Researcher: The target is the bacterial large ribosomal subunit protein uL24: MNIKKGDKVKVMRGKDAGKTGEVIKVITPKPGSFKAVRVVVKDINIVKKNQKPNPTFNIPGGIIEFESPLDISNVMLVEGSKVTRSGKQVDEKTGKKIRISKKSGKEI

The starting design is a 63-residue minibinder: GDEDDEAEEALQMAEYYVEEAEEEGSPKARRIAIFFYNLYLEAQPEDPGVGLRERLIKAVEQQ

Folding the sequences together gives this model.
Amino acid sequence: MNIKKGDKVKVMRGKDAGKTGEVIKVITPKPGSFKAVRVVVKDINIVKKNQKPNPTFNIPGGIIEFESPLDISNVMLVEGSKVTRSGKQVDEKTGKKIRISKKSGKEI
Amino acid sequence: GDEDDEAEEALQMAEYYVEEAEEEGSPKARRIAIFFYNLYLEAQPEDPGVGLRERLIKAVEQQ
Repeated sequence: MNIKKGDKVKVMRGKDAGKTGEVIKVITPKPGSFKAVRVVVKDINIVKKNQKPNPTFNIPGGIIEFESPLDISNVMLVEGSKVTRSGKQVDEKTGKKIRISKKSGKEI
Repeated sequence: GDEDDEAEEALQMAEYYVEEAEEEGSPKARRIAIFFYNLYLEAQPEDPGVGLRERLIKAVEQQ
């Protein structure tokens, strides 16, 4: 199956096995690389990193968190649960009714 | 090689998060983008992402 941004996938291996999430980025290796394609899935495989202060960008140091890429062989496409509407937040069951927004604020 | 693959992944992650920062005005996304941009520069000091650097500087200035 081809997995692309916006697809809903289930994690099949690792610490988040059994969880589902939306693919937000597909990392394609350079031509000639032996690396597999990797995917970034929202709210899945979150890691913490120490960020050093960086005066060039005017940022203080601190801990940041982000979804770390997963090897594509560790996920499977979830049929019937595509991102569909609503306010941008996909609710796998109702789809929505809520508007939310502010980018996903949520409010019901 | 390995460094080239790490740099490519870092660049693609930085591009994703700078876009999020611009679209959502998210300080968290900006910090993540800068993290990956710096990882990219460690492997590619030529700085072929000049436009990306400028976008990150503007995002930090909150304008």

How does it sit?

Modeller: Every structure and binding effect here is a computational prediction, not a measurement. The binder has three helices. Helix 1 lies across the target's strands, with binder Met13 against target Ile27, Val40 and Pro69, and binder Glu9 in a salt bridge with target Arg38. Helix 2 meets target Ile64 and Phe66, then joins helix 3 around Phe57, in a target loop.

Researcher: What does I34V do in helix 2?

Modeller: It is predicted to be neutral, so the starting design remains the current lead. Valine is one carbon smaller but still rests against target Phe57 and Ile59. Binder Arg31 adds a hydrogen bond to the backbone of target Gly61, with no evident benefit.

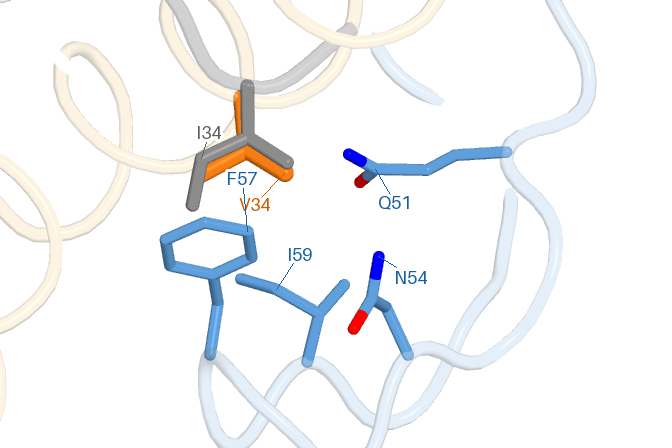
I34V beside target Phe57 and Ile59, with the old side chain gray, the new one orange and target residues blue. Here and below, any dashes link polar atoms that lie close in one sampled model; the discussion ignores those that don't recur across predictions.

Researcher: And Y16L, in helix 1?

Modeller: The modelled interface is about as good as before, and the change is not kept. Leucine retains tyrosine's contacts with target Ile24 and Lys25 and also reaches Val40. Binder Tyr17 gains contact with target Phe66 and the Glu67 backbone, while binder Arg53 leaves target Phe57.

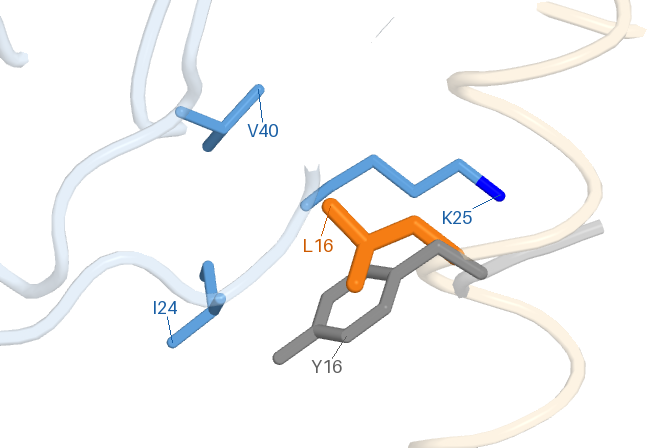
Y16L with target Ile24, Lys25 and Val40.

Researcher: What about R30F, F35W, F36H and R53L together?

Modeller: That design outperforms in silico and becomes the current lead. Binder Arg30 has no stable partner, whereas phenylalanine there lies against target Phe57 and Ile59. Binder Trp35 keeps target Lys49, Ile64 and Phe66, and its larger ring extends to Gln51. Binder His36 and Leu53 preserve their predecessors' contacts with target Phe66 and Phe57, respectively. Better cover of greasy surface is a plausible reason, though no single change can take the credit.

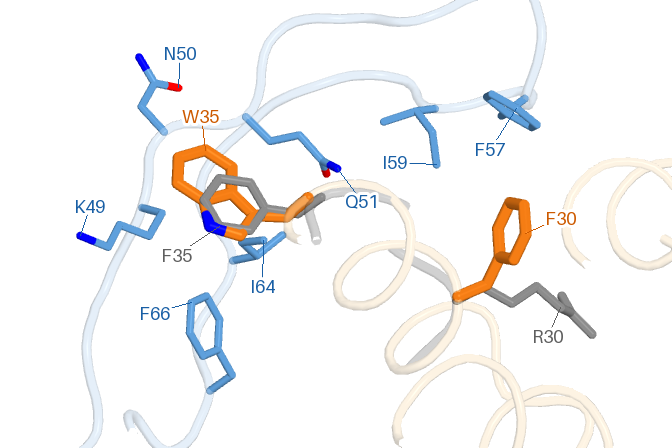
F35W and R30F among target Lys49, Gln51, Phe57, Ile59, Ile64 and Phe66.

Researcher: How do D4N, D5S, E9R and V60A fare?

Modeller: They are predicted to diminish binding and are dropped. E9R replaces the salt bridge to target Arg38 with two neighbouring positive charges, and gives up target Ile27 and Pro69. D5S loses the hydrogen bond to target Ser33 and only grazes Lys35. Binder Asn4 has no lasting contact, and Ala60 still meets target Phe57. I suspect the loss of acids facing a basic surface.

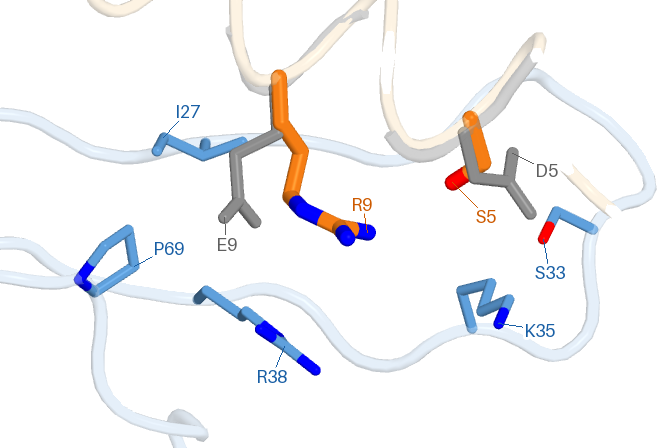
E9R and D5S near target Ile27, Ser33, Lys35, Arg38 and Pro69.

Researcher: What happens with I57T in helix 3?

Modeller: Predicted binding hardly moves, so the current lead stands. Binder residue 57 only brushes target Phe57 as either isoleucine or threonine, so there is probably little to lose by making it polar.

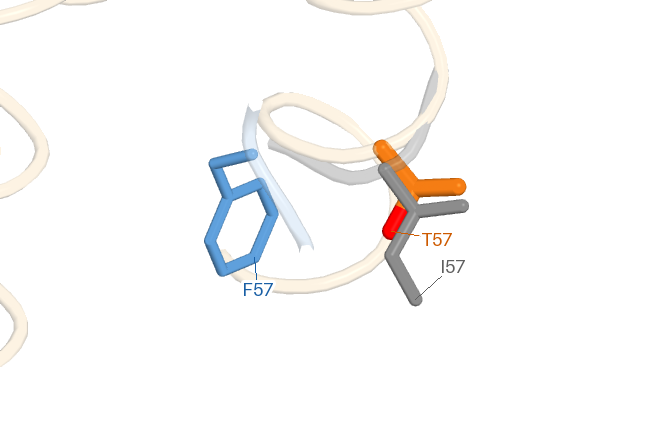
I57T next to target Phe57.

Researcher: And Q12Y, Y17N and I57Y?

Modeller: The modelled interface deteriorates, and none is kept. Binder Tyr12 stays against target Ile27 but lacks glutamine's hydrogen bond to the Thr28 backbone. The shorter Asn17 loses the binder's hydrogen bond to target Glu67. Binder Tyr57 gains contact with target Thr56 and Phe57, while binder Leu53 slips off that ring. The missing hydrogen bonds may matter, but their effects aren't separated.

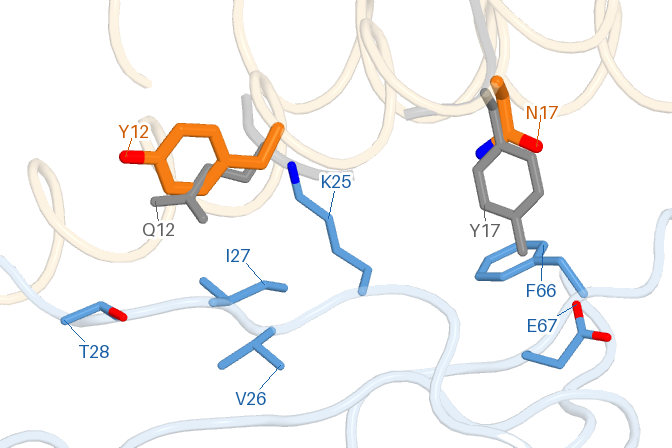
Q12Y and Y17N near target Ile27, Thr28, Phe66 and Glu67.

Researcher: What does Y17I do alone?

Modeller: It is predicted to be neutral and is not adopted. The hydrogen bond to target Glu67 disappears here too, so that loss alone seems insufficient to explain the previous result. Other contacts shuffle: binder Phe30 leaves the target loop, while binder Tyr16, Ile32 and Tyr37 pick up target Val40, Ile64 and Phe57, respectively.

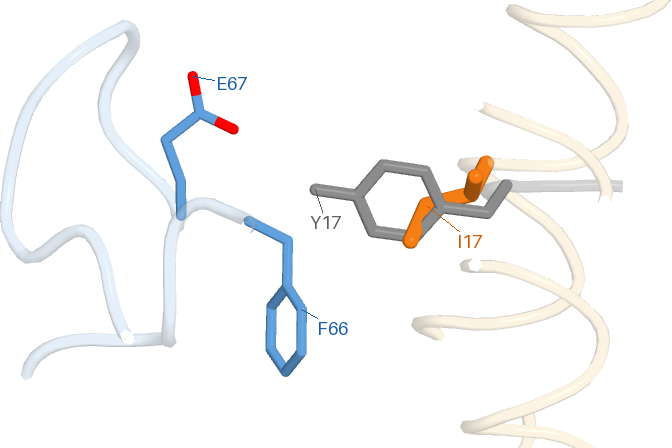
Y17I beside target Phe66 and Glu67.

Researcher: How about Y16H?

Modeller: By the model, this design is about as likely to bind as the current lead, which stays. Histidine meets target Ile24 and Lys25 just as tyrosine does, suggesting that a smaller ring can do the same job.

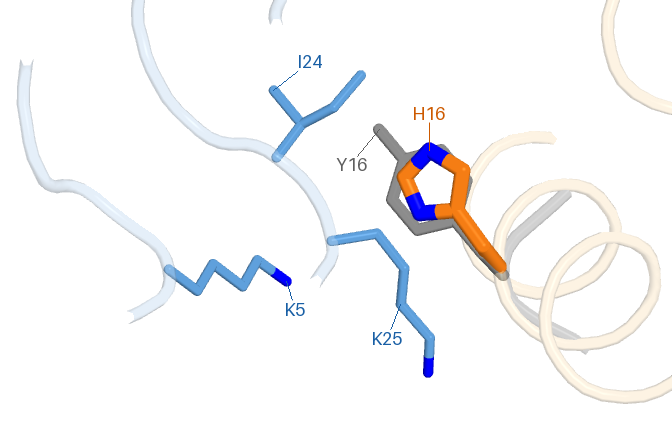
Y16H with target Lys5, Ile24 and Lys25.

Researcher: And D4E, near the start of helix 1?

Modeller: It performs much the same in silico and is left out. Both acids merely skim target Lys30, so the extra length finds no new partner.

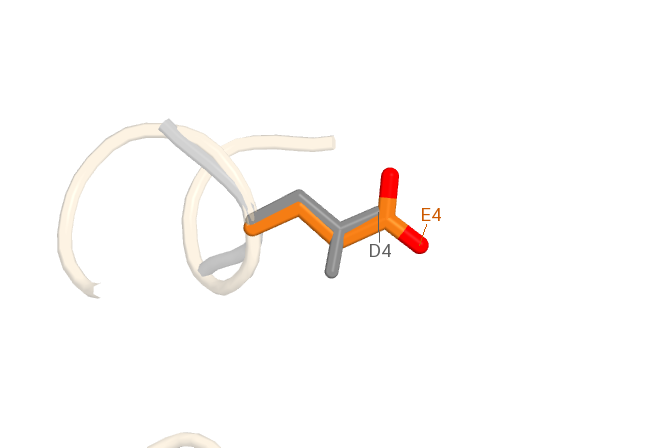
D4E, with no target residue close enough to be drawn.

Researcher: What does I34V do on the current lead?

Modeller: Here it is predicted to boost binding, and it is carried forward. Either side chain meets target Phe57 and Ile59, so the contacts don't explain the gain. Valine may fit better now that binder Phe30 shares that patch, but that is a guess.

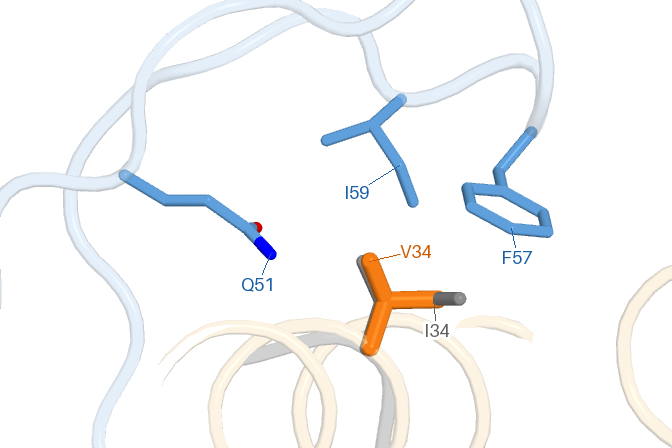
I34V near target Gln51, Phe57 and Ile59.

Researcher: What about Y16L with I57L and V60A?

Modeller: The modelled interface improves, making this the current lead. Binder Leu16 again adds target Val40, binder Met13 and Tyr17 reach target Phe66, and Tyr17 bonds to the target's Glu67 backbone. In helix 3, Leu57 settles against target Phe57, which isoleucine only brushed, and Ala60 keeps valine's contact with it. Closer nonpolar packing at both sites could be responsible, though Y16L alone is neutral in the starting design.

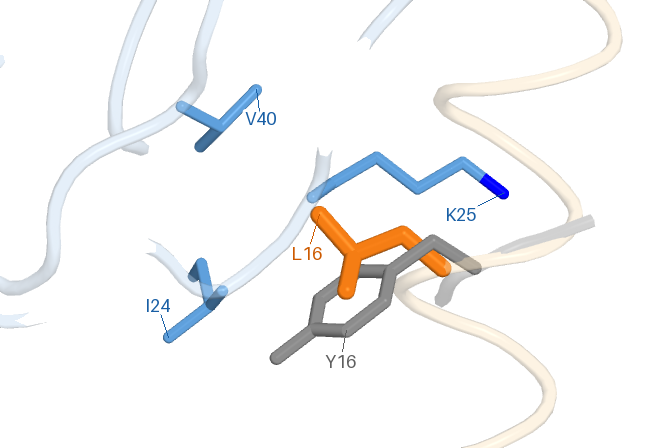
Y16L against target Ile24, Lys25 and Val40.

Researcher: How does the design with D2Q, R31S, W35D and Y37L do?

Modeller: It is far less likely to bind, by the model, and is discarded. Binder Asp35 forms a salt bridge with target Lys49 but loses tryptophan's contacts with target Gln51 and Phe66. Binder Ser31 keeps the backbone hydrogen bond to target Gln51 yet loses Ile59. Y37L gives up target Phe57, and D2Q breaks a salt bridge to target Lys35. Even with new bridges from binder Glu15 and Glu19 to target Lys25 and Lys5, charge pairs apparently cannot replace so much packing.

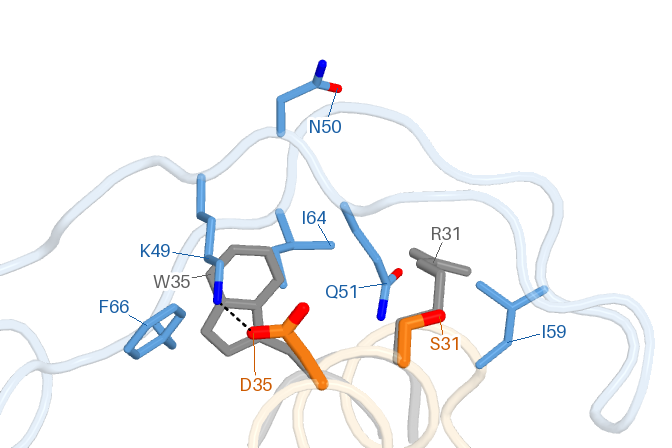
W35D and R31S near target Lys49, Gln51, Ile59, Ile64 and Phe66.

Researcher: And D4E, L16Y and L53F?

Modeller: These are predicted to be deleterious together, so the current lead is unchanged. Restoring binder Tyr16 loses target Val40, and the Phe66 and Glu67 backbone contacts that accompanied leucine go too. That may be the cost, although binder Phe53, still against target Phe57, could contribute. Binder Glu4 has no regular partner.

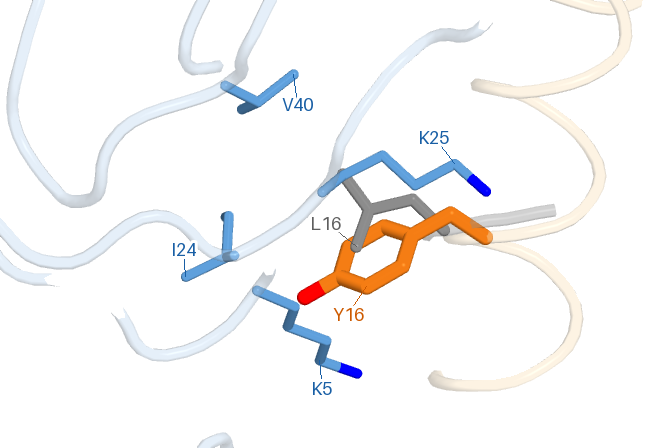
L16Y with target Ile24, Lys25 and Val40.

Researcher: What does E46G do, in a binder loop?

Modeller: The predicted effect is neutral, and the current lead keeps glutamate. Neither residue makes sustained contact with the target.

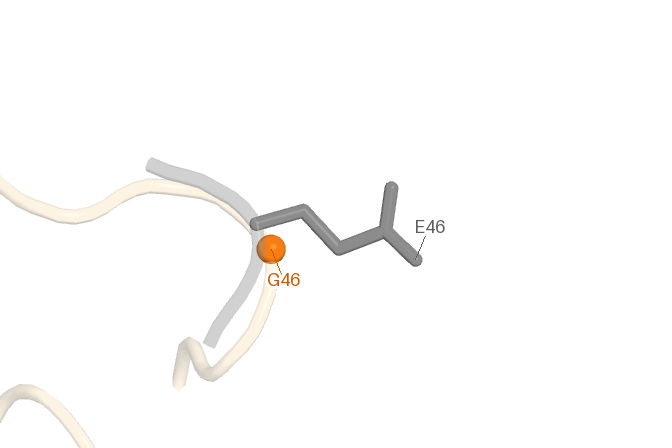
E46G, with no target residue near enough to show.

Researcher: And L53R by itself?

Modeller: It underperforms in silico, so leucine stays. Binder Leu53 sits against target Phe57, whereas arginine only grazes that ring and Thr56. A long, charged side chain is probably a poorer partner for this hydrophobic spot.

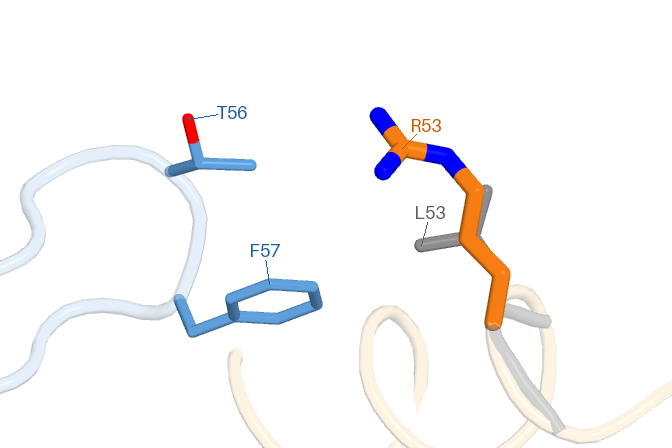
L53R beside target Thr56 and Phe57.

Researcher: What about D2E, D4E, P27E and K28M?

Modeller: The modelled interface is no better or worse overall, and none is retained. Binder Met28 gains a nonpolar contact with target Ile64, while D2E loses the salt bridge to target Lys35. Binder Glu4 and Glu27 engage nothing consistently. The gain and loss may cancel, or both may be minor.

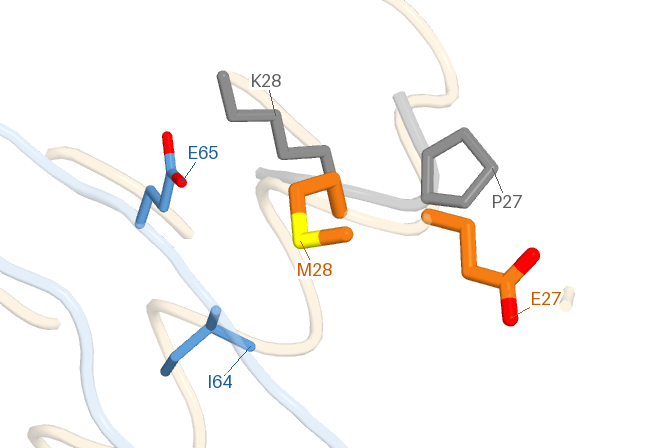
K28M and P27E near target Ile64 and Glu65.

Researcher: How do E8N, N38L and E46G fare?

Modeller: They are predicted to be beneficial, and this design becomes the current lead. Binder Asn8 keeps glutamate's contact with target Lys30 and adds a hydrogen bond to the Thr28 backbone, which its amide is suited to donate. Binder Leu38 still brushes target Asn54 and now just reaches Phe57. Binder Gly46 remains out of contact. E46G is neutral alone, so the other two are likelier contributors.

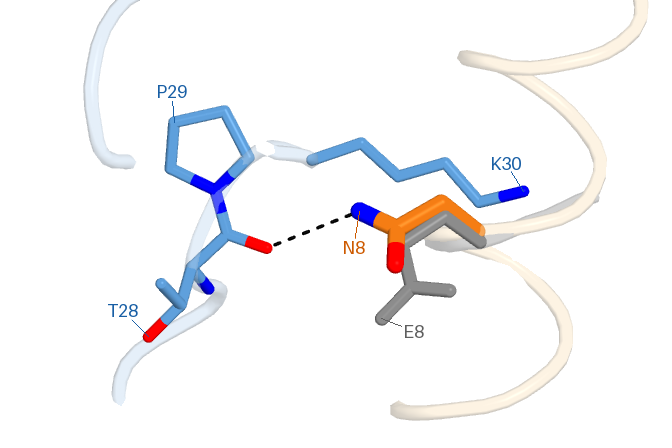
E8N with target Thr28, Pro29 and Lys30.

Researcher: And Y17P, E19Q, V34Y and L56Q?

Modeller: That design underperforms badly in silico and is set aside. The model cannot place it reliably on the target, so only the old contacts offer clues. Proline may disrupt helix 1 where binder Tyr17 meets target Phe66 and Glu67. Tyrosine could crowd binder Val34's place against target Phe57 and Ile59, and L56Q makes another Phe57 partner polar. Binder Glu19 has only a glancing contact with target Lys5 to lose.

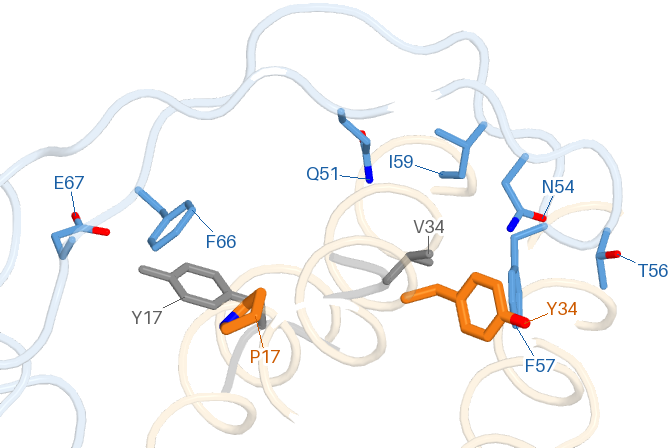
V34Y and Y17P laid onto the earlier design's pose, near target Phe57, Ile59, Phe66 and Glu67.

Researcher: Which design is best overall?

Modeller: The current lead, carrying E8N, Y16L, R30F, I34V, F35W, F36H, N38L, E46G, R53L, I57L and V60A. It far outperforms the start in silico, and its interface is predicted with confidence.

Its sequence is: GDEDDEANEALQMAELYVEEAEEEGSPKAFRIAVWHYLLYLEAQPGDPGVGLLERLLKAAEQQ

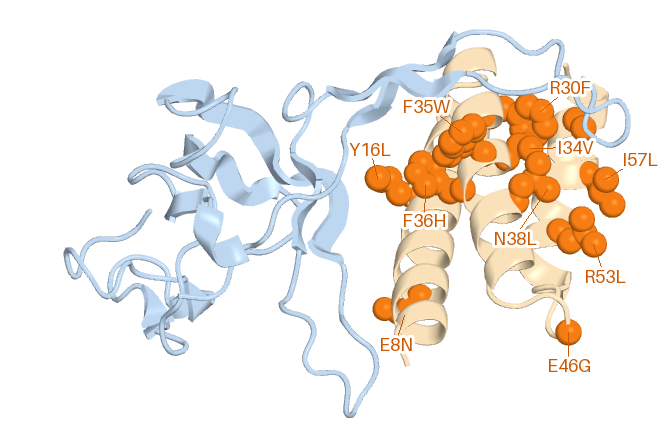
The whole final complex, with the target pale blue, the binder pale orange and side chains that differ from the start as orange spheres.

Researcher: What does this target want from a binder?

Modeller: The predictions favor a nonpolar collar around target Phe57, formed by binder Phe30, Val34, Tyr37, Leu53, Leu56, Leu57 and Ala60. They also favor a large aromatic at binder position 35, spanning target Lys49, Gln51, Ile64 and Phe66. Along helix 1, the preferred design lays Met13 and Leu16 over the target's Ile24, Ile27 and Val40. It keeps acids at binder positions 5 and 9, facing target Lys35 and Arg38, and amides at 8 and 12 to bond with the target's Thr28 backbone. Binder positions 4 and 46 seem to matter little.

The predictions argue against arginine at binder position 53. From combined changes, and so less certainly, they also discourage a positive charge facing target Arg38, trading aromatic packing for salt bridges, proline within helix 1, and bulky or polar replacements at binder positions 34 and 56, respectively.